Designing a nanobody against a GNAT family protein from Yimella

This site on a GNAT family protein from Yimella poses a mixed chemical problem. Beta strands, whose backbone offers hydrogen bonds, lie beside helices where nonpolar side chains sit among acidic ones. A binder has to cover the nonpolar surface without burying polar groups that lack partners. Every structure and binding outcome described here is a computational prediction, not a measurement.

Target sequence: MSLGVEETATGRLVGDVVLFWHSEKDRSGEVGYIFHPGVRGRGYAGEAVAALLDLGFGGLGLHRIVARINELNEASVRDVERLGFRREARTVESIWFKGGWATMLEYALLEREWAPRSQIPPVR

Starting nanobody (VHH): QVQLVESGGGVVQTGDSLMLSCTVSGHIFSRYRMGWFRQTPRKQREFVAAITLSSRMVIYGNSVKGRFTVSRDNAKNMVYLRMNSLKPEDTAVYFCAVGPPRGKGIFRESYAKYWGQGTQVTVSS

Computed backbone of the complex, before any changes:
């Protein structure tokens, strides 16, 4: 599923986000995103990914969502870690990208880690 | 309690515009995440668009990108879906949905905290 991201103040497209099914049986998916340099560092990516997590877990019934991030992309690493993703793998020089080998970090989040599966009863 | 009431649906012609409204009762509207979904009798509920908590960004499905706009008015506790260049395939019951504040997912159908009753949009050829 590919989704456009529009900045409300300007009406301009500022990024694209994707949410893939990896396996319907395993209820697993993956998020990816690209934002224009002019809006980076303003929390837009983290906010958009949070909305995708709500859609994937809440709307689509996914159990597990992963993100694959170039280790040199420190901003994206910080964004997903702030959202609670756990690093599960580092795949050394696993992708050829822009004239060089890139090392990818694999992050994952489970539905129960994002949305409560049960709530503590209210205090009387 | 949070209640949602959609309005503004109706019968229109291909190429027309229409604006749907969702009135949200409650004192903490500005803290809630908001989305629009639609459903036809033969398909599962489809994500249409959502506005982020900060209201700085709208996320759209590809089928409506460039044609639909979402906005929210926190002072009036309202969310709007403006639909332009309507097509027969946009014919559906449109629902607004809200979820609790950030940190935990809410847009899953069985866990969505609050939904409206829906409003019918019919686009004639």
């Amino acid at each position: 599923m590919s989704l456009g991201v529009e900045e409300t103040a300007t009406g301009r497209l500022v990024g694209d986000v994707v949410l893939f099914w990896h396996s319907e049986k395993d209820r697993s998916g993956e998020v990816g995103y690209i934002f224009h340099p002019g809006v980076r560092g303003r929390g837009y990516a983290g906010e958009a990914v949070a909305a995708l997590l709500d859609l994937g877990f809440g709307g689509l019934g996914l159990h597990r969502i992963v993100a694959r991030i170039n280790e040199l992309n420190e901003a994206s690493v910080r964004d997903v870690e702030r959202l609670g993703f756990r690093r599960e793998a580092r795949t050394v020089e696993s992708i050829w990208f822009k004239g060089g080998w890139a090392t990818m970090l694999e992050y994952a989040l489970l539905e129960r880690e994002w949305a409560p599966r049960s709530q503590i009863p209210p205090v009387r | 309690q949070v209640q949602l009431v959609e309005s503004g649906g109706g019968v229109v012609q291909t190429g027309d515009s229409l604006m749907l409204s969702c009135t949200v009762s409650g004192h903490i509207f500005s803290r809630y995440r908001m989305g629009w979904f639609r459903q036809t009798p033969r398909k599962q509920r489809e994500f249409v668009a959502a506005i982020t908590l900060s209201s700085r960004m709208v996320i759209y499905g590809n089928s409506v990108k460039g044609r639909f706009t979402v906005s929210r008015d926190n002072a009036k506790n309202m969310v709007y879906l403006r639909m332009n260049s309507l097509k027969p395939e946009d014919t559906a019951v449109y629902f607004c949905a809200v979820g609790p504040p950030r940190g935990k997912g809410i847009f899953r159908e069985s866990y969505a905290k609050y939904w409206g009753q829906g409003t019918q949009v019919t686009v004639s050829s």

Residues are numbered sequentially along each chain, not by an antibody scheme. Each step makes substitutions in the nanobody and is compared with the baseline, the best design so far.

Step 1 combines M57L and V58A in CDR2 with F107V in CDR3. M57 lies against target V5, Y44, E47 and A48. V58 pairs its backbone with target E6 and touches T8, while F107 only grazes target D54 and G58. By the model, the variant is far more likely to bind, and it becomes the baseline. The nanobody shifts, with L57 resting on target V5 and Y44, A58 keeping the backbone pairing, and binder Q44 gaining a hydrogen bond to target E24. More compact side chains may let CDR2 settle better, though no single substitution can be credited.

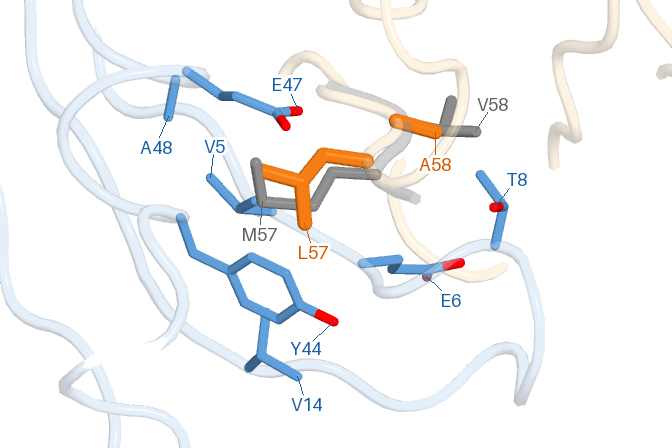
M57L and V58A near target V5, E6, T8 and Y44, with old side chains gray, new ones orange and target residues blue. Each close-up shows one of several predicted models, with close polar atoms joined by dashes; a bond that most other predictions lack is treated as absent in the text.

Step 2 makes S55R and I59F in CDR2 and P100Y in CDR3. The S55 backbone hydrogen bonds to target T8, I59 sits on target L3, V5 and A48, and P100 brushes target D54 and S118. A weaker binder is expected, so the baseline stays. R55 keeps the backbone bond, F59 additionally reaches target V17 and A51, and Y100 has no lasting contact. The pose moves and binder Q44 loses its hydrogen bond, possibly because the ring at 59 needs more room.

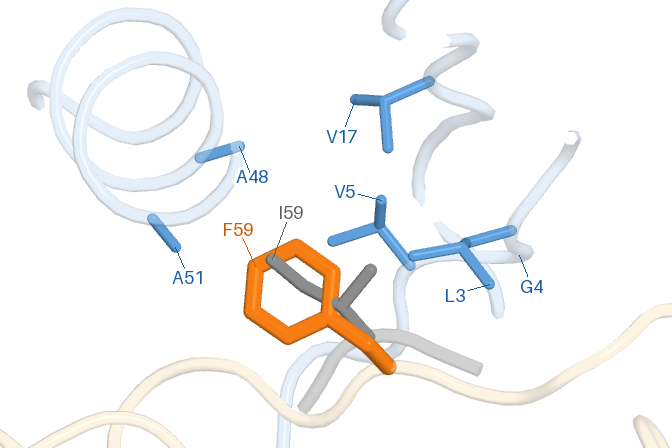
I59F among target L3, V5, V17, A48 and A51.

Step 3 tries S55N and I59Y, again replacing the serine bonded to target T8 and the isoleucine on target L3, V5 and A48. The model makes this design far less likely to bind. N55 holds the backbone bond, while Y59 trades target L3 for A51. In the altered pose, binder I51 and Y60 gain contacts, but binder F37 leaves target L55 and the Q44 bond goes. A bulky ring with a hydroxyl probably suits this nonpolar patch poorly.

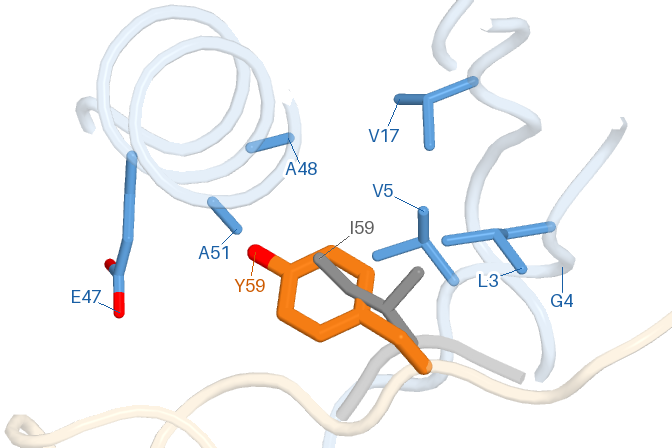
I59Y beside target L3, V5, A48 and A51.

Step 4 pairs R56G in CDR2 with R102P in CDR3. R56 forms a salt bridge with target E47, lies on Y44, hydrogen bonds to the R42 backbone and holds T8 through its own backbone. R102 skims target P116 and Q119. The result is expected to be a much weaker binder. The pose changes, G56 retains only the T8 bonds, and P102 makes no stable contact. Losing the arginine side chain at 56 is the likeliest cause, although proline may also distort CDR3.

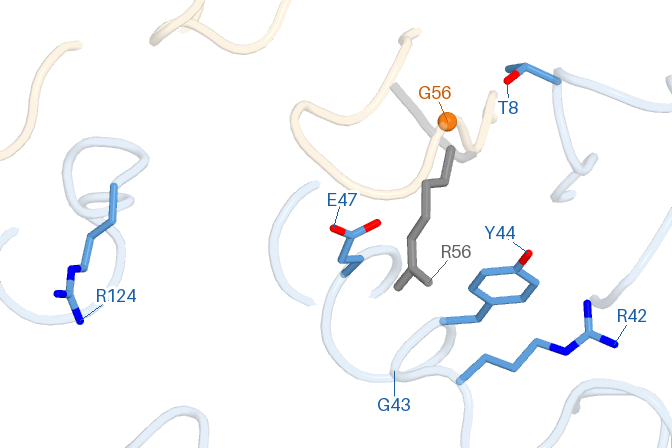
R56G with target T8, R42, Y44 and E47.

Step 5 introduces R31W in CDR1, L57Y, and R108P in CDR3. R31 hydrogen bonds to target Q119, L57 rests on target V5 and Y44, and R108 has no regular partner. Binding is far less likely, by the model. The nanobody cannot be placed reliably, so crowding by tyrosine at 57 is only a guess.

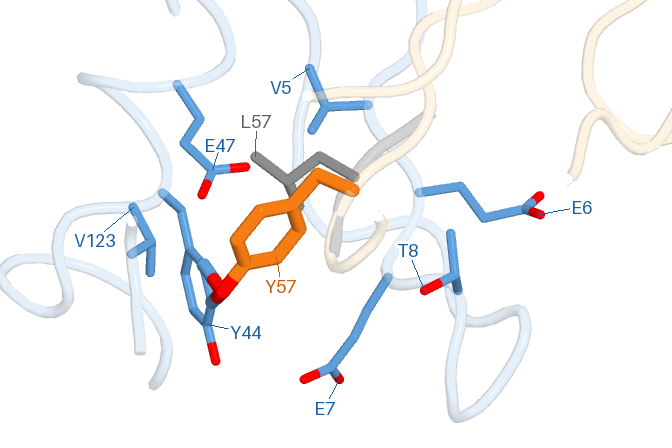
L57Y near target V5, Y44 and E47.

Step 6 makes R31K and R33M in CDR1 and A112Y in CDR3. R31 bonds to target Q119, R33 forms a salt bridge with target D54, and A112 has no consistent contact. This variant is expected to bind more weakly. K31 lets go of the target, M33 lies on target A51, D54 and L55, and Y112 just reaches L55. Binder I59 also slips off target A48. The added nonpolar contact apparently does not repay the lost polar interactions.

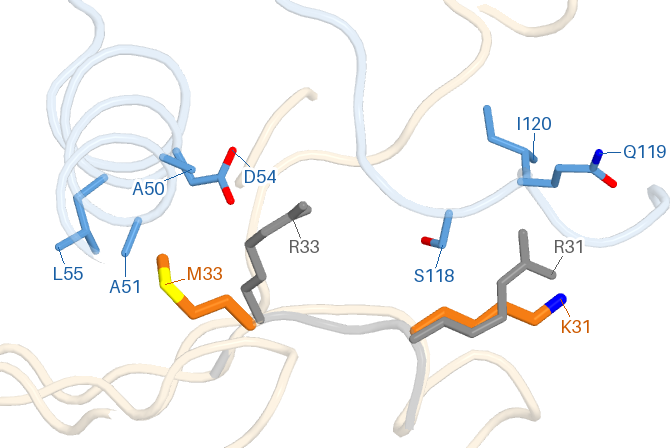
R33M and R31K with target A51, D54, L55 and Q119.

Step 7 combines R33E and R56G, replacing the arginines that pair with target D54 and E47. By the model, the design is far less likely to bind. No dependable pose emerges. Removing both salt bridges and putting a carboxylate near an acidic helix plausibly turns attraction into repulsion.

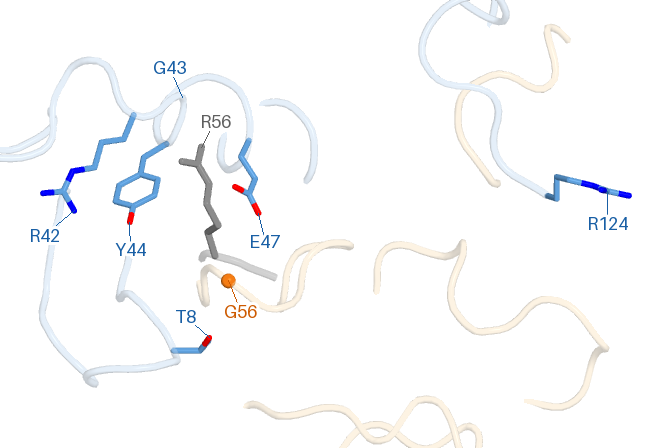
R56G beside target T8, R42, Y44 and E47.

Step 8 changes the same salt-bridging arginines with R33K and R56Y, and adds A58M where the backbone pairs with target E6. The expectation is a much weaker binder. Its placement is uncertain, so contacts cannot explain the result, but keeping a positive charge at 33 does not rescue this combination.

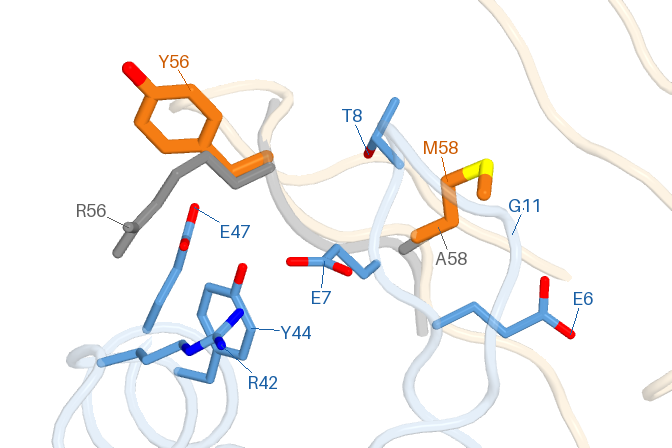
R56Y and A58M near target E6, T8, Y44 and E47.

Step 9 brings in R31E, I59N and R108K. R31 bonds to target Q119, I59 covers target L3, V5 and A48, and R108 has no settled partner. The model rates binding as far less likely. It finds no trustworthy pose, and a polar amide on the nonpolar patch is one possible reason.

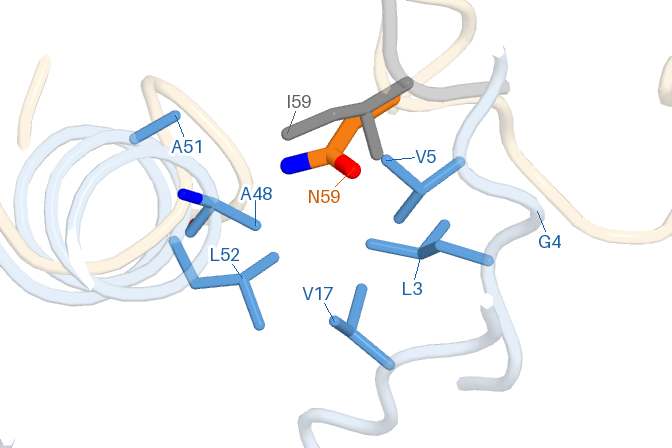
I59N, overlaid on the earlier design's pose, with target L3, V5, A48 and A51.

Step 10 makes K104R and R108T in CDR3, where neither old residue holds a contact with the target. The variant is expected to be a stronger binder and becomes the baseline. R104 now lies against target W114, and T108 against target D54 and L55. As the pose adjusts, binder I59 reaches target A51, framework Y60 hydrogen bonds to target E6, and framework K65 meets target G4. Binder R33, F37 and Q44 give up their contacts with target D54, L55 and E24. Arginine's flat guanidinium may suit the tryptophan ring, and threonine may fit closer to the helix, but their effects cannot be separated.

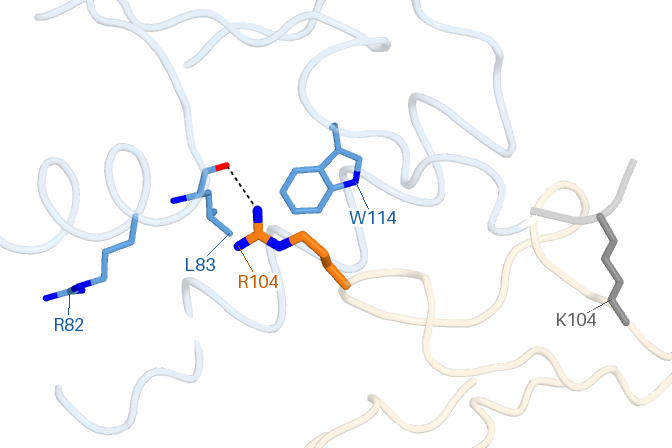
K104R, with the old binder overlaid on the new pose, near target R82, L83 and W114.

Step 11 combines T52A in CDR2 with R104K and Y111W in CDR3. T52 touches and hydrogen bonds to target E47, R104 rests on target W114, and Y111 has no stable contact. This design is far less likely to bind, by the model. In a shifted pose, A52 hardly reaches E47, and neither K104 nor W111 engages the target. The missing hydroxyl and the lost tryptophan contact could both contribute.

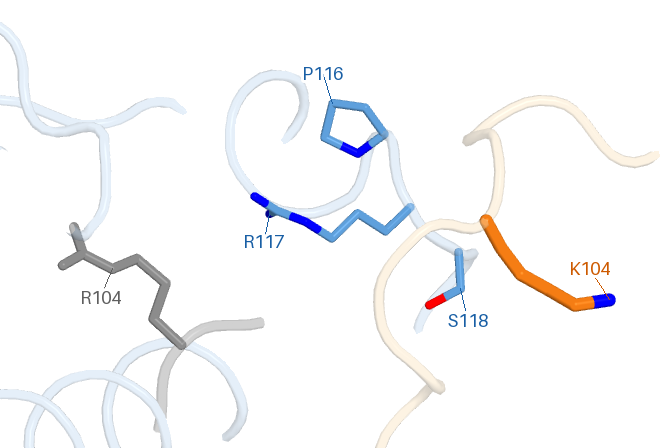
R104K, with the old binder overlaid on the new pose, near target P116, R117 and S118.

Step 12 tries R56V and R102V. R56 engages target T8, R42, Y44 and E47, while R102 grazes target P116. The model expects a weaker binder. V56 keeps the T8 bonds and the Y44 contact, and V102 settles onto P116. Valine cannot supply the salt bridge to E47 or the hydrogen bond to R42, which probably outweighs that gain.

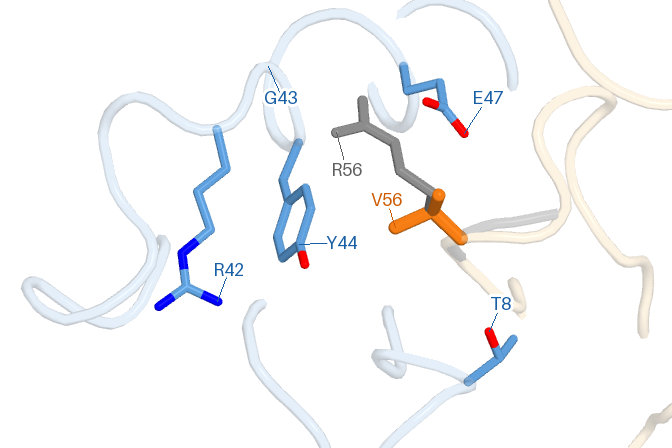
R56V with target T8, R42, Y44 and E47.

Step 13 makes T52N, S54H and Y111L. T52 and its CDR2 neighbor S54 both hydrogen bond to target E47, and Y111 has no regular partner. By the model, binding becomes far less likely. N52 still bonds to E47, but H54 does not. L111 meets target D54, while binder G105 and I106 lose their backbone bonds to it and binder I59 leaves target A51. Disturbed hydrogen bonding at both carboxylates is a reasonable explanation.

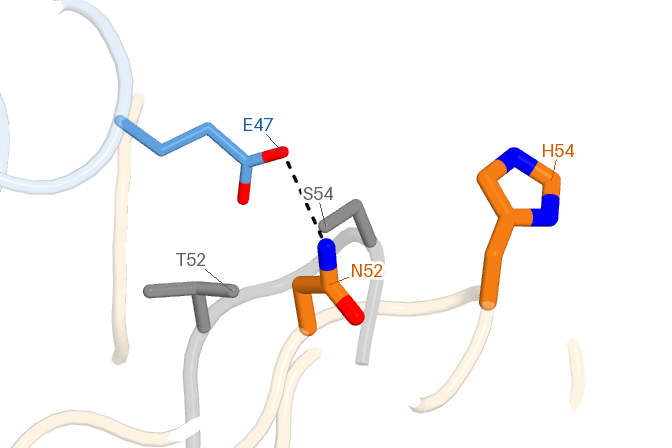
T52N and S54H beside target E47.

Step 14 pairs L57A with G105S in CDR3. L57 now contacts target V5, Y44 and E47, and the G105 backbone bonds to target D54. A much weaker binder is expected. A57 touches only Y44, which binder R56 no longer lies against. S105 keeps its bond and adds target A50, and binder R104 gains contact with D54. Alanine probably leaves a gap between strand and helix, though losing glycine's flexibility may matter too.

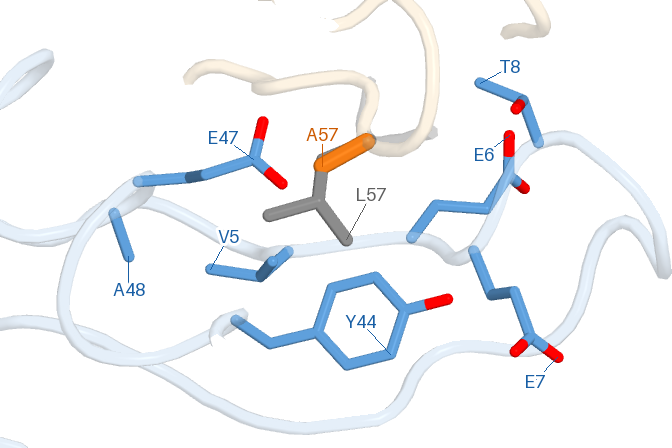
L57A among target V5, Y44 and E47.

Step 15 introduces R33K, S54F and, in CDR3, G103M. R33 has no lasting contact in this baseline, S54 bonds to target E47, and G103 skims target P116. The model finds the variant far less likely to bind. K33 and F54 only brush target D54 and E47 respectively, M103 finds no partner, and binder G105 loses its bond to D54. As in step 13, a ring at 54 removes a hydrogen bond to E47, which may account for part of the loss.

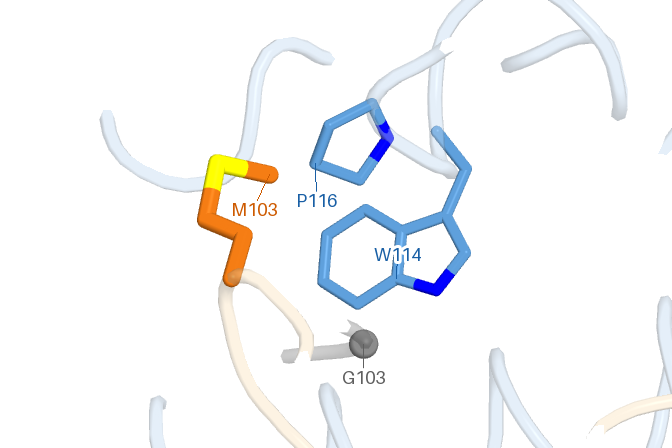
G103M, with the old binder overlaid on the new pose, near target W114 and P116.

Step 16 makes R102S and I106Q in CDR3. R102 lightly touches target P116, while I106 covers target A51 and L55 and bonds to D54 through its backbone. The design is expected to be a weaker binder. S102 grazes target D54 and S118, and Q106 disengages. The pose moves, restoring contacts for binder R33 and F37 but costing others at binder I59, Y60 and N62. Glutamine is probably too polar for this part of the helix.

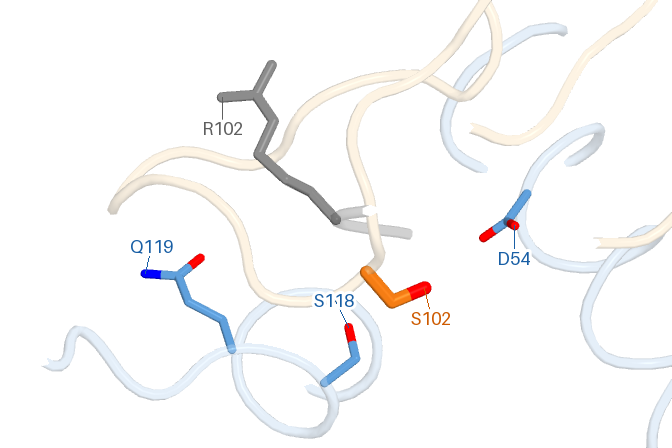
R102S near target D54, S118 and Q119.

Step 17 combines S54N, R56Q and I59L. S54 bonds to target E47, R56 engages target T8, R42, Y44 and E47, and I59 spans target L3, V5, A48 and A51. The variant is less likely to bind, by the model. N54 preserves its hydrogen bond, but Q56 loses R42 and E47, and L59 loses V5 and A48. Charge at 56 and branching at 59 may both matter.

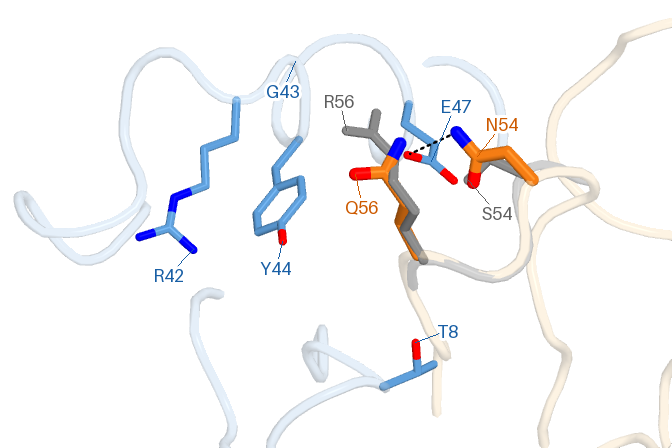
R56Q and S54N with target T8, R42, Y44 and E47.

The best design overall is the baseline from step 10, carrying M57L, V58A, K104R, F107V and R108T. Its interface is predicted with confidence, and it is expected to be a much stronger binder than the starting nanobody.

Final sequence: QVQLVESGGGVVQTGDSLMLSCTVSGHIFSRYRMGWFRQTPRKQREFVAAITLSSRLAIYGNSVKGRFTVSRDNAKNMVYLRMNSLKPEDTAVYFCAVGPPRGRGIVTESYAKYWGQGTQVTVSS

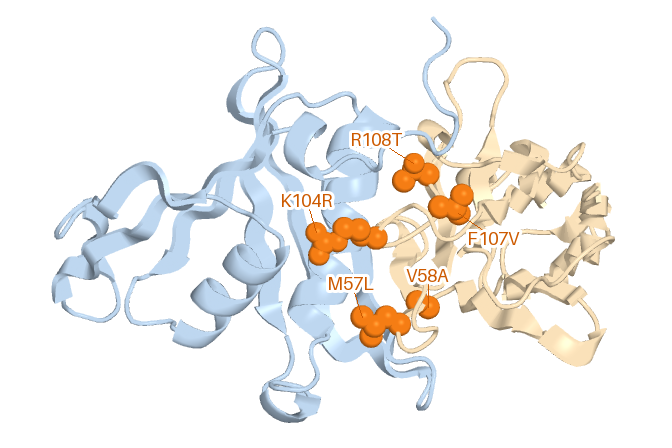
The whole final complex, with the target pale blue, the binder pale orange and side chains that differ from the start as orange spheres.

The predictions favor a binder that follows the target's N-terminal strand with backbone hydrogen bonds, from binder R56, A58, Y60 and N62 to target T8, E6, G4 and S2, supported by a salt bridge from binder K65 to target D16. On the neighboring nonpolar surface they favor medium aliphatic side chains, with leucine at binder position 57 and isoleucine at 59 and 106, alongside framework F47 on target L3 and L55.

Target E47 is best served by small hydroxyl side chains at binder positions 52 and 54 and arginine at 56. In CDR3, the favored arrangement offers target D54 the backbone of G105 and I106, with R104 on target W114 and T108 on target D54 and L55. Since substitutions always come in groups, the cautions are inferences: the predictions disfavor replacing the arginine at 56, putting rings at 54, 57 or 59, shrinking 57 to alanine, and placing polar side chains at 59 or 106.